Fitting a helical minibinder to a bacterial ferredoxin

A protein surface that mixes greasy side chains with polar and charged ones poses a double problem. A binder must cover the nonpolar patches while replacing the hydrogen bonds that the polar groups would otherwise make with water. The target here, a bacterial ferredoxin, presented such a surface, built mostly from helices.

Target sequence: MPHQQYQTSIDAAIHCAYECEHCADQCLGSMPECARLCRDCAQICWAIASFMSRGSRFIPNVVRACIDICEACAAECEQHDSPHCQNCAKACRQAVEEYRKIADIAAARA

Starting minibinder, 78 residues: SREERYQRAVEAGYDVLSEFVERLAASAGMSFEEKRELYRLYKEMRKLLQKFEDDPGARDPEDVYDEFEAFAEKHLRN

In silico complex, binder last:
Amino acid sequence: MPHQQYQTSIDAAIHCAYECEHCADQCLGSMPECARLCRDCAQICWAIASFMSRGSRFIPNVVRACIDICEACAAECEQHDSPHCQNCAKACRQAVEEYRKIADIAAARA
Amino acid sequence: SREERYQRAVEAGYDVLSEFVERLAASAGMSFEEKRELYRLYKEMRKLLQKFEDDPGARDPEDVYDEFEAFAEKHLRN
Repeated sequence: MPHQQYQTSIDAAIHCAYECEHCADQCLGSMPECARLCRDCAQICWAIASFMSRGSRFIPNVVRACIDICEACAAECEQHDSPHCQNCAKACRQAVEEYRKIADIAAARA
Repeated sequence: SREERYQRAVEAGYDVLSEFVERLAASAGMSFEEKRELYRLYKEMRKLLQKFEDDPGARDPEDVYDEFEAFAEKHLRN
């Protein structure tokens, strides 16, 4: 069962996507760089959760992009004191931890 | 056997979670409020499945299977 295999990573991705959508909505108009990065991060996290739920052969390819985007989003959000930015940053950092485990497994098999 | 019925119920639970994920991932044009409701339901389903996995002997696996399918019918398949 692919979803069961990736359950902790899917939970982290879904949580990150939700927090980033909330943060993007709250940053709109006031912190445009934060809003843009959060929107990018939310979209890729929804996508990787879907890939993981199906056990896609392309999880390793997408997860590398997820790491880059989530790290950039976290770094931006950490510069702001707002609770929605701090919550988003934490969710991004937690998701990257899960994504790195997947990327490390794929690198070892290559 | 009870182990086979257990595995069937767990598999049904993860299939329902996957349906939620696919809806959230295909959410172009969905309002944030709609995504929030789907995310809330995903978490509720996740808790139901976790509770069953944490105490497999507490309930009949066939009753749990029916509960998971009913949750999906109510919230995903309207």

Binder helix 1 ran from the target's N-terminus to its W46, S53 and R54, while helix 2 faced target residues from Q7 to H22. Each mutant was built on the best design so far, called the reference, and compared with it. All structures and effects on binding were computed rather than measured.

The first swap was V21T, and predicted binding improved. The binder's valine in helix 1 had packed against target I14, A49, S50 and S53. Threonine, similar in shape but bearing a hydroxyl, kept all of these except S50. Binder E22 picked up contact with that serine, and binder S18 lost a hydrogen bond to target H3. A partly polar side chain may suit this serine-rich patch, although the contacts did not clearly explain the gain. This mutant became the reference.

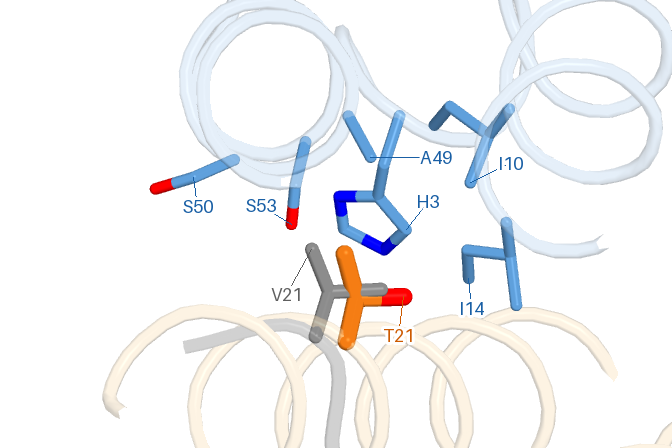
V21T near target I14, A49, S50 and S53, with the old side chain gray, the new one orange and target residues blue. Each close-up shows one of several predicted models, with close polar atoms joined by dashes; the description keeps to bonds found in a majority of the models.

According to the model, A25S+Y42N probably impaired recognition of the target. Serine at binder position 25 exchanged alanine's packing on target W46 for a hydrogen bond to its backbone. In helix 2, Y42 had hydrogen-bonded to target Q7 and D11 and packed on I14, whereas the shorter asparagine only grazed I14. Lost reach was a plausible cause, but the two swaps were not separated.

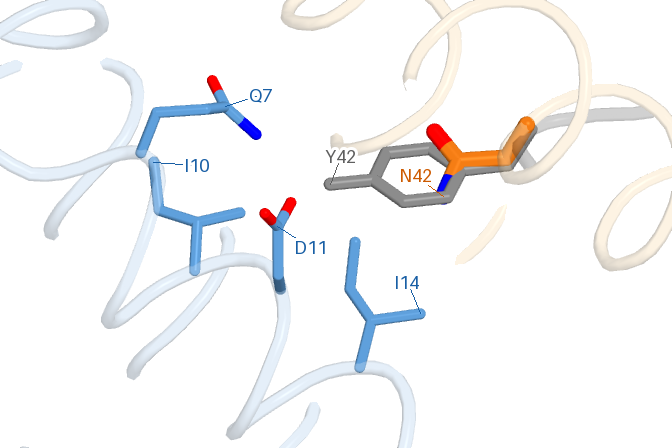
Y42N beside target Q7, I10, D11 and I14.

R46A gave what was probably a worse binder in the prediction. The helix 2 arginine had lain against target Q7 and D11, forming a salt bridge with the aspartate. Alanine made no lasting contact. Because this swap stood alone, it suggested that a long, positive side chain was valuable here.

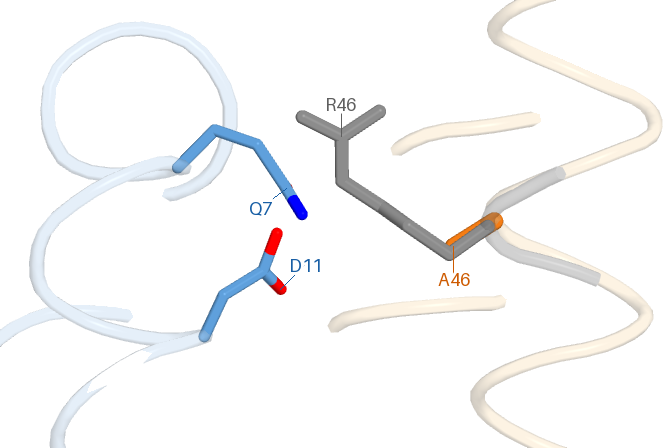
R46A opposite target Q7 and D11.

With D15E, predicted binding held steady. The binder's aspartate in helix 1 had hydrogen-bonded to target H3, while glutamate, one carbon longer, merely brushed M1 and H3. That bond apparently contributed little, and the reference was unchanged.

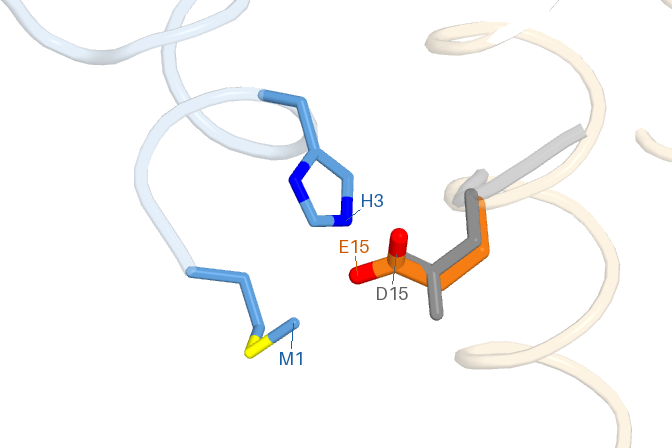
D15E near target M1 and H3.

In the model, L24M probably left recognition intact. Leucine and methionine at this helix 1 position both packed on target I14 and W46, and binder K35 gained a contact with W46. One nonpolar side chain seemed to substitute for the other, and leucine stayed.

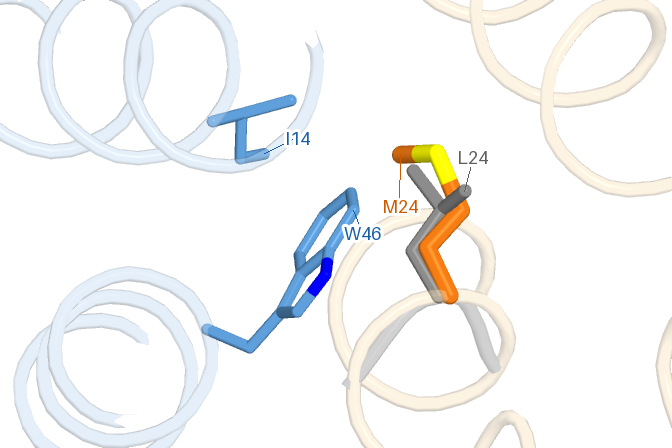
L24M with target I14 and W46.

A25T was scored as a probably neutral change. Threonine retained alanine's contact with target W46 and reached S50, and binder K35 also met W46. Binder E22, however, lost its hydrogen bond and packing with S50. The gains and losses may have cancelled, and the swap was not kept.

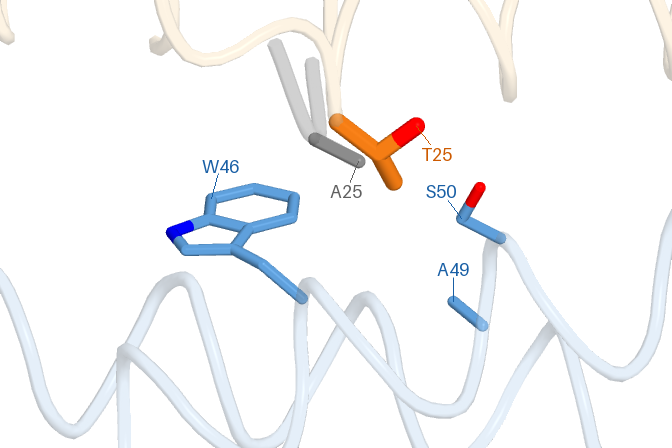
A25T beside target W46, A49 and S50.

For K35R+Y42K, predicted binding worsened sharply. Arginine at binder position 35 preserved the salt bridge to target E21 and added packing on W46. Lysine at 42 still touched target I14 and formed a salt bridge with D11, but tyrosine's hydrogen bonds to Q7 and D11 were gone. Contacts shifted elsewhere too, with binder Y14 leaving target Q7 and binder F32 leaving target E21. Neither swap could be blamed alone, but a new charge pair evidently did not guarantee a better interface.

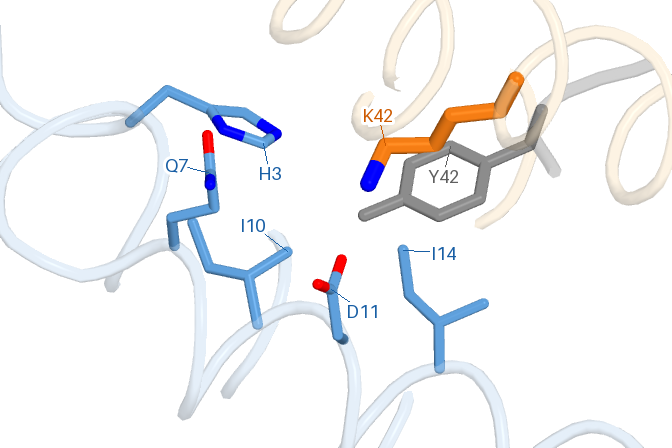
Y42K among target Q7, I10, D11 and I14.

The calculation indicated that V10I probably did not affect recognition. At this outlying helix 1 position, valine and isoleucine both only skimmed target Q4, so the extra carbon presumably had nothing to bury. Valine was retained.

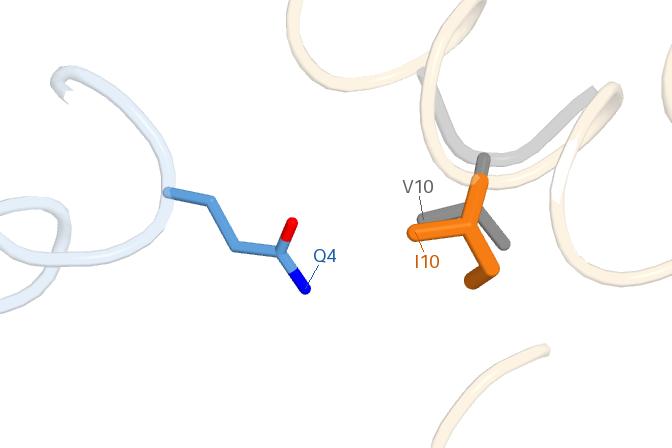
V10I near target Q4.

S18K+L24F yielded a probably better binder in the model. Binder S18 had touched only target H3, whereas the longer lysine spanned H3 and S53. Phenylalanine at 24 kept leucine's partners, target I14 and W46, while offering them a broad aromatic face. Binder T21 gained a hydrogen bond to target S53 but left I14, and binder Y14 and E22 lost packing on target H3 and S50, respectively. Longer reach, fuller nonpolar packing or the new bond could have been responsible. Both swaps joined V21T in the new reference.

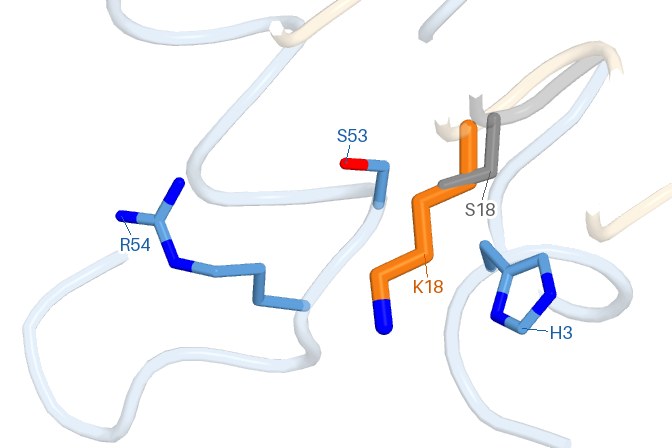
S18K beside target H3, S53 and R54.

Under E11K+K18R, computed binding stayed about the same. Binder residue 11 packed on target M1 despite the reversal of its charge. Arginine at 18 kept target S53 but gave up H3, and binder L17 lost contact with target Q7. Unless the effects offset each other, both positions tolerated these swaps. Neither was adopted.

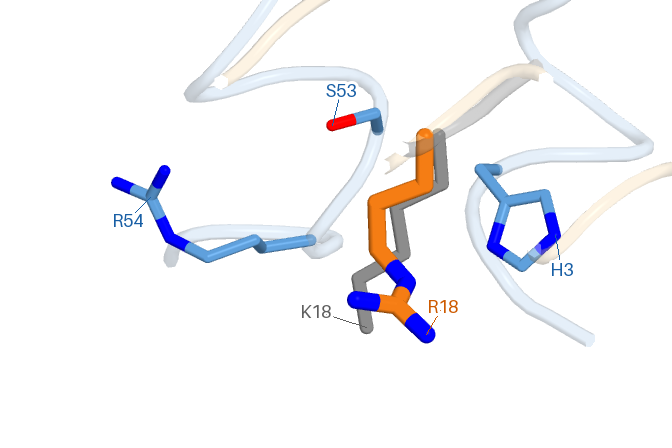
K18R beside target H3, S53 and R54.

By the model's estimate, E11D+R46A probably weakened recognition. The binder's new aspartate still rested on target M1, but alanine at 46 again abandoned the salt bridge to target D11. Since R46A had been unfavorable by itself, it was the likelier cause.

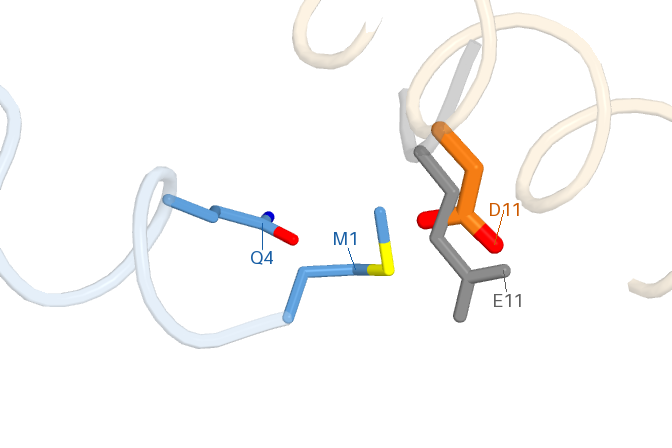
E11D near target M1 and Q4.

Y14R was predicted to make a probably poorer binder. The helix 1 tyrosine had packed across target Q4 and Q7. Arginine hydrogen-bonded to Q4 and packed on it but no longer covered Q7, and binder L17 and K18 lost contact with target Q7 and H3, respectively. A broad ring seemed to support this end of the interface better than a flexible, charged chain.

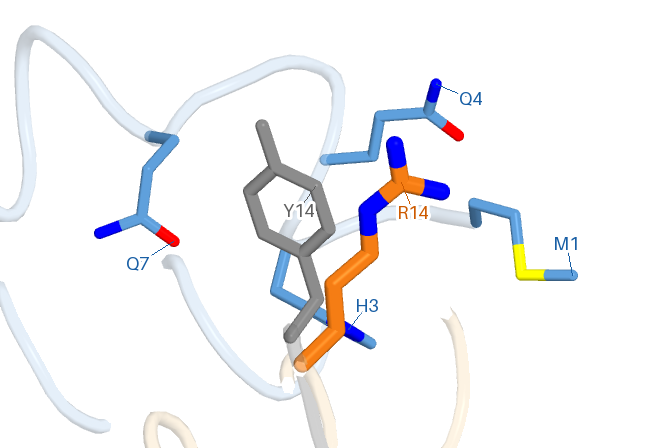
Y14R among target M1, H3, Q4 and Q7.

With K18S+R46S, predicted binding declined. Restoring serine at binder position 18 gave a hydrogen bond to target H3 but forfeited S53. Serine at 46 scarcely reached target D11 and could not form a salt bridge. The result agreed with the earlier losses of R46, so it did not establish the separate worth of K18.

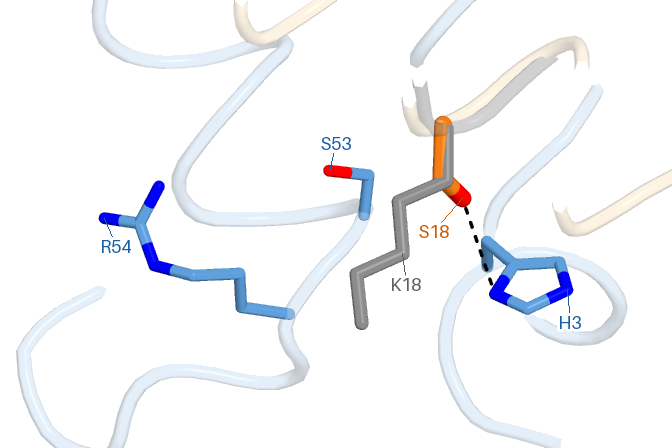
K18S beside target H3, S53 and R54.

In the calculation, V10L probably left recognition unchanged. Like valine and isoleucine at this binder position, leucine made only glancing contact with target Q4, and it was not carried forward.

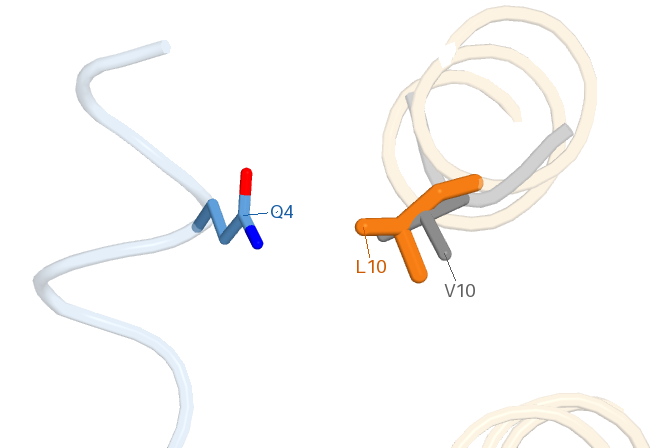
V10L near target Q4.

E11D alone was probably neutral for modelled binding. The binder's aspartate kept its contact with target M1 and added a hydrogen bond to Q4, which may have been too exposed to water to matter. The result supported R46A as the harmful member of the earlier pair. Glutamate remained in the reference.

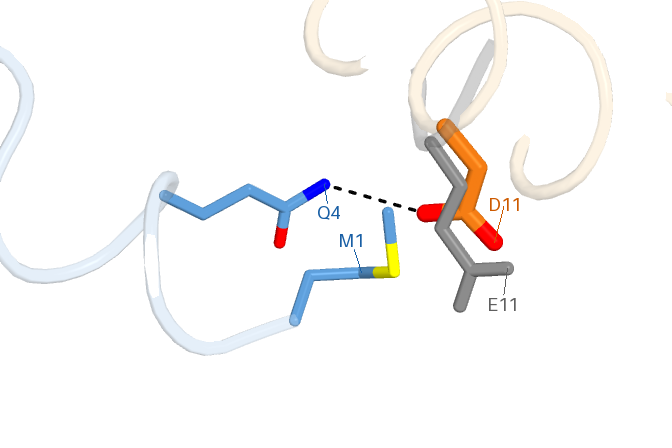
E11D with target M1 and Q4.

For E22Q+F32H, computed binding fell. Neutralizing binder E22 removed its salt bridge to target R54, leaving glutamine without a steady partner. In helix 2, F32 had packed on target Y18, E21 and H22. Histidine kept only E21 of these, while packing against and hydrogen-bonding to target D25. Either the lost charge pair or the reduced aromatic packing could have accounted for the decline.

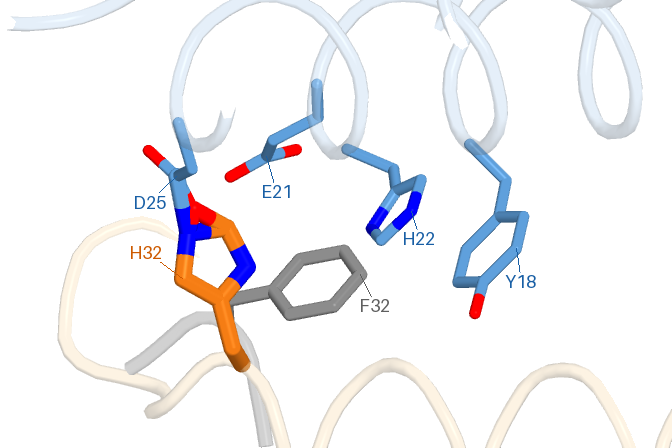
F32H among target Y18, E21, H22 and D25.

According to the prediction, F32Y+Y39H probably impaired recognition. Tyrosine at binder position 32 retained all of phenylalanine's partners, reached target D25, and hydrogen-bonded to Y18 and H22. Farther along helix 2, Y39 had covered target I14, H15 and Y18, but the smaller histidine touched only Y18. That loss was the more obvious suspect, although burying a new hydroxyl at 32 could also have carried a cost.

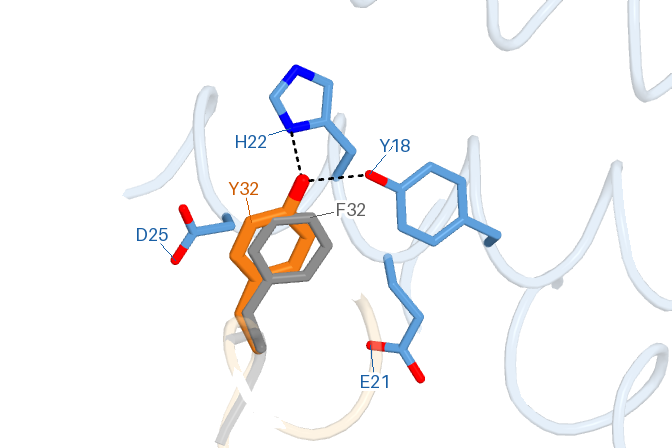
F32Y among target Y18, E21, H22 and D25.

Y14H+Y39M came out as a probably much worse binder in the model. Histidine at binder position 14 still packed on target Q4 and Q7 and added a hydrogen bond to Q7. Methionine at 39 kept target I14, H15 and Y18. These local contacts did not explain the drop. Elsewhere, binder T21 moved from target S53 to I14, losing its hydrogen bond, and binder E22 lost its salt bridge to target R54. One or both tyrosines may have helped to seat the helices.

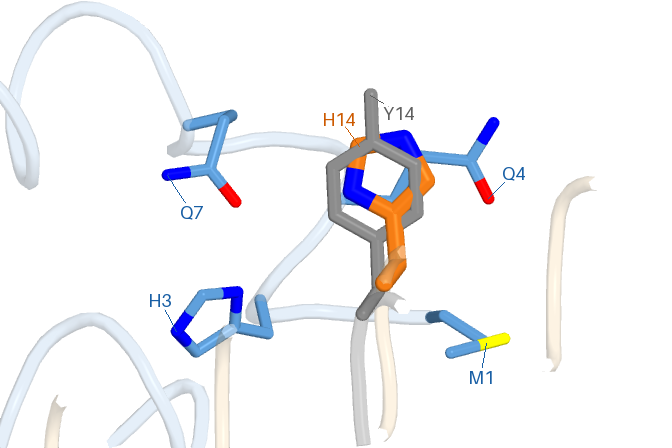
Y14H among target M1, H3, Q4 and Q7.

The best design overall was therefore S18K+V21T+L24F. Its predicted binding was far better than that of the starting design, and its interface was modelled with confidence.

Final sequence: SREERYQRAVEAGYDVLKEFTERFAASAGMSFEEKRELYRLYKEMRKLLQKFEDDPGARDPEDVYDEFEAFAEKHLRN

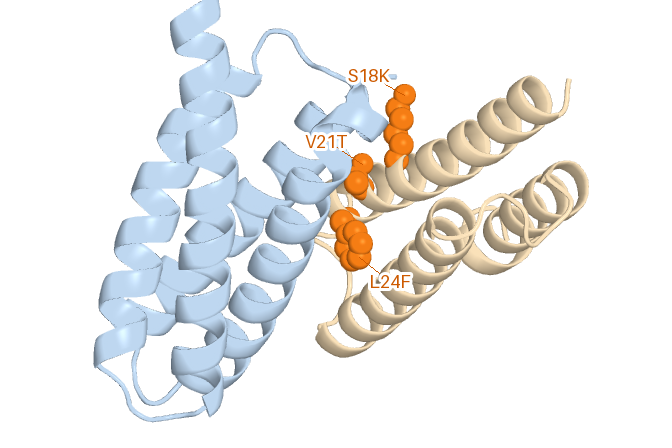
The final complex, with the target pale blue, the binder pale orange and the side chains that differ from the start as orange spheres.

Taken together, the predictions favored aromatic cover supported by well-placed charges. On binder helix 1, they favored tyrosine at 14 across target Q4 and Q7, and a small, partly polar threonine at 21 against target A49, S50 and S53. They also favored, as a pair, a long lysine at 18 reaching target H3 and S53 and a phenylalanine at 24 on target I14 and W46. On helix 2, the clearest preference was for arginine at 46, paired with target D11.

Evidence for the remaining contacts came only from double mutants, but it favored keeping binder F32 and Y39 around target Y18, binder Y42 against target Q7, D11 and I14, and the salt bridges from binder E22 to target R54 and from binder K35 to target E21. Binder positions 10, 11, 15 and 25 tolerated conservative swaps without predicted benefit. The changes to avoid, on these predictions, were shortening binder R46 and replacing the interface tyrosines with smaller or more flexible side chains, even when the replacement offered a new hydrogen bond or salt bridge.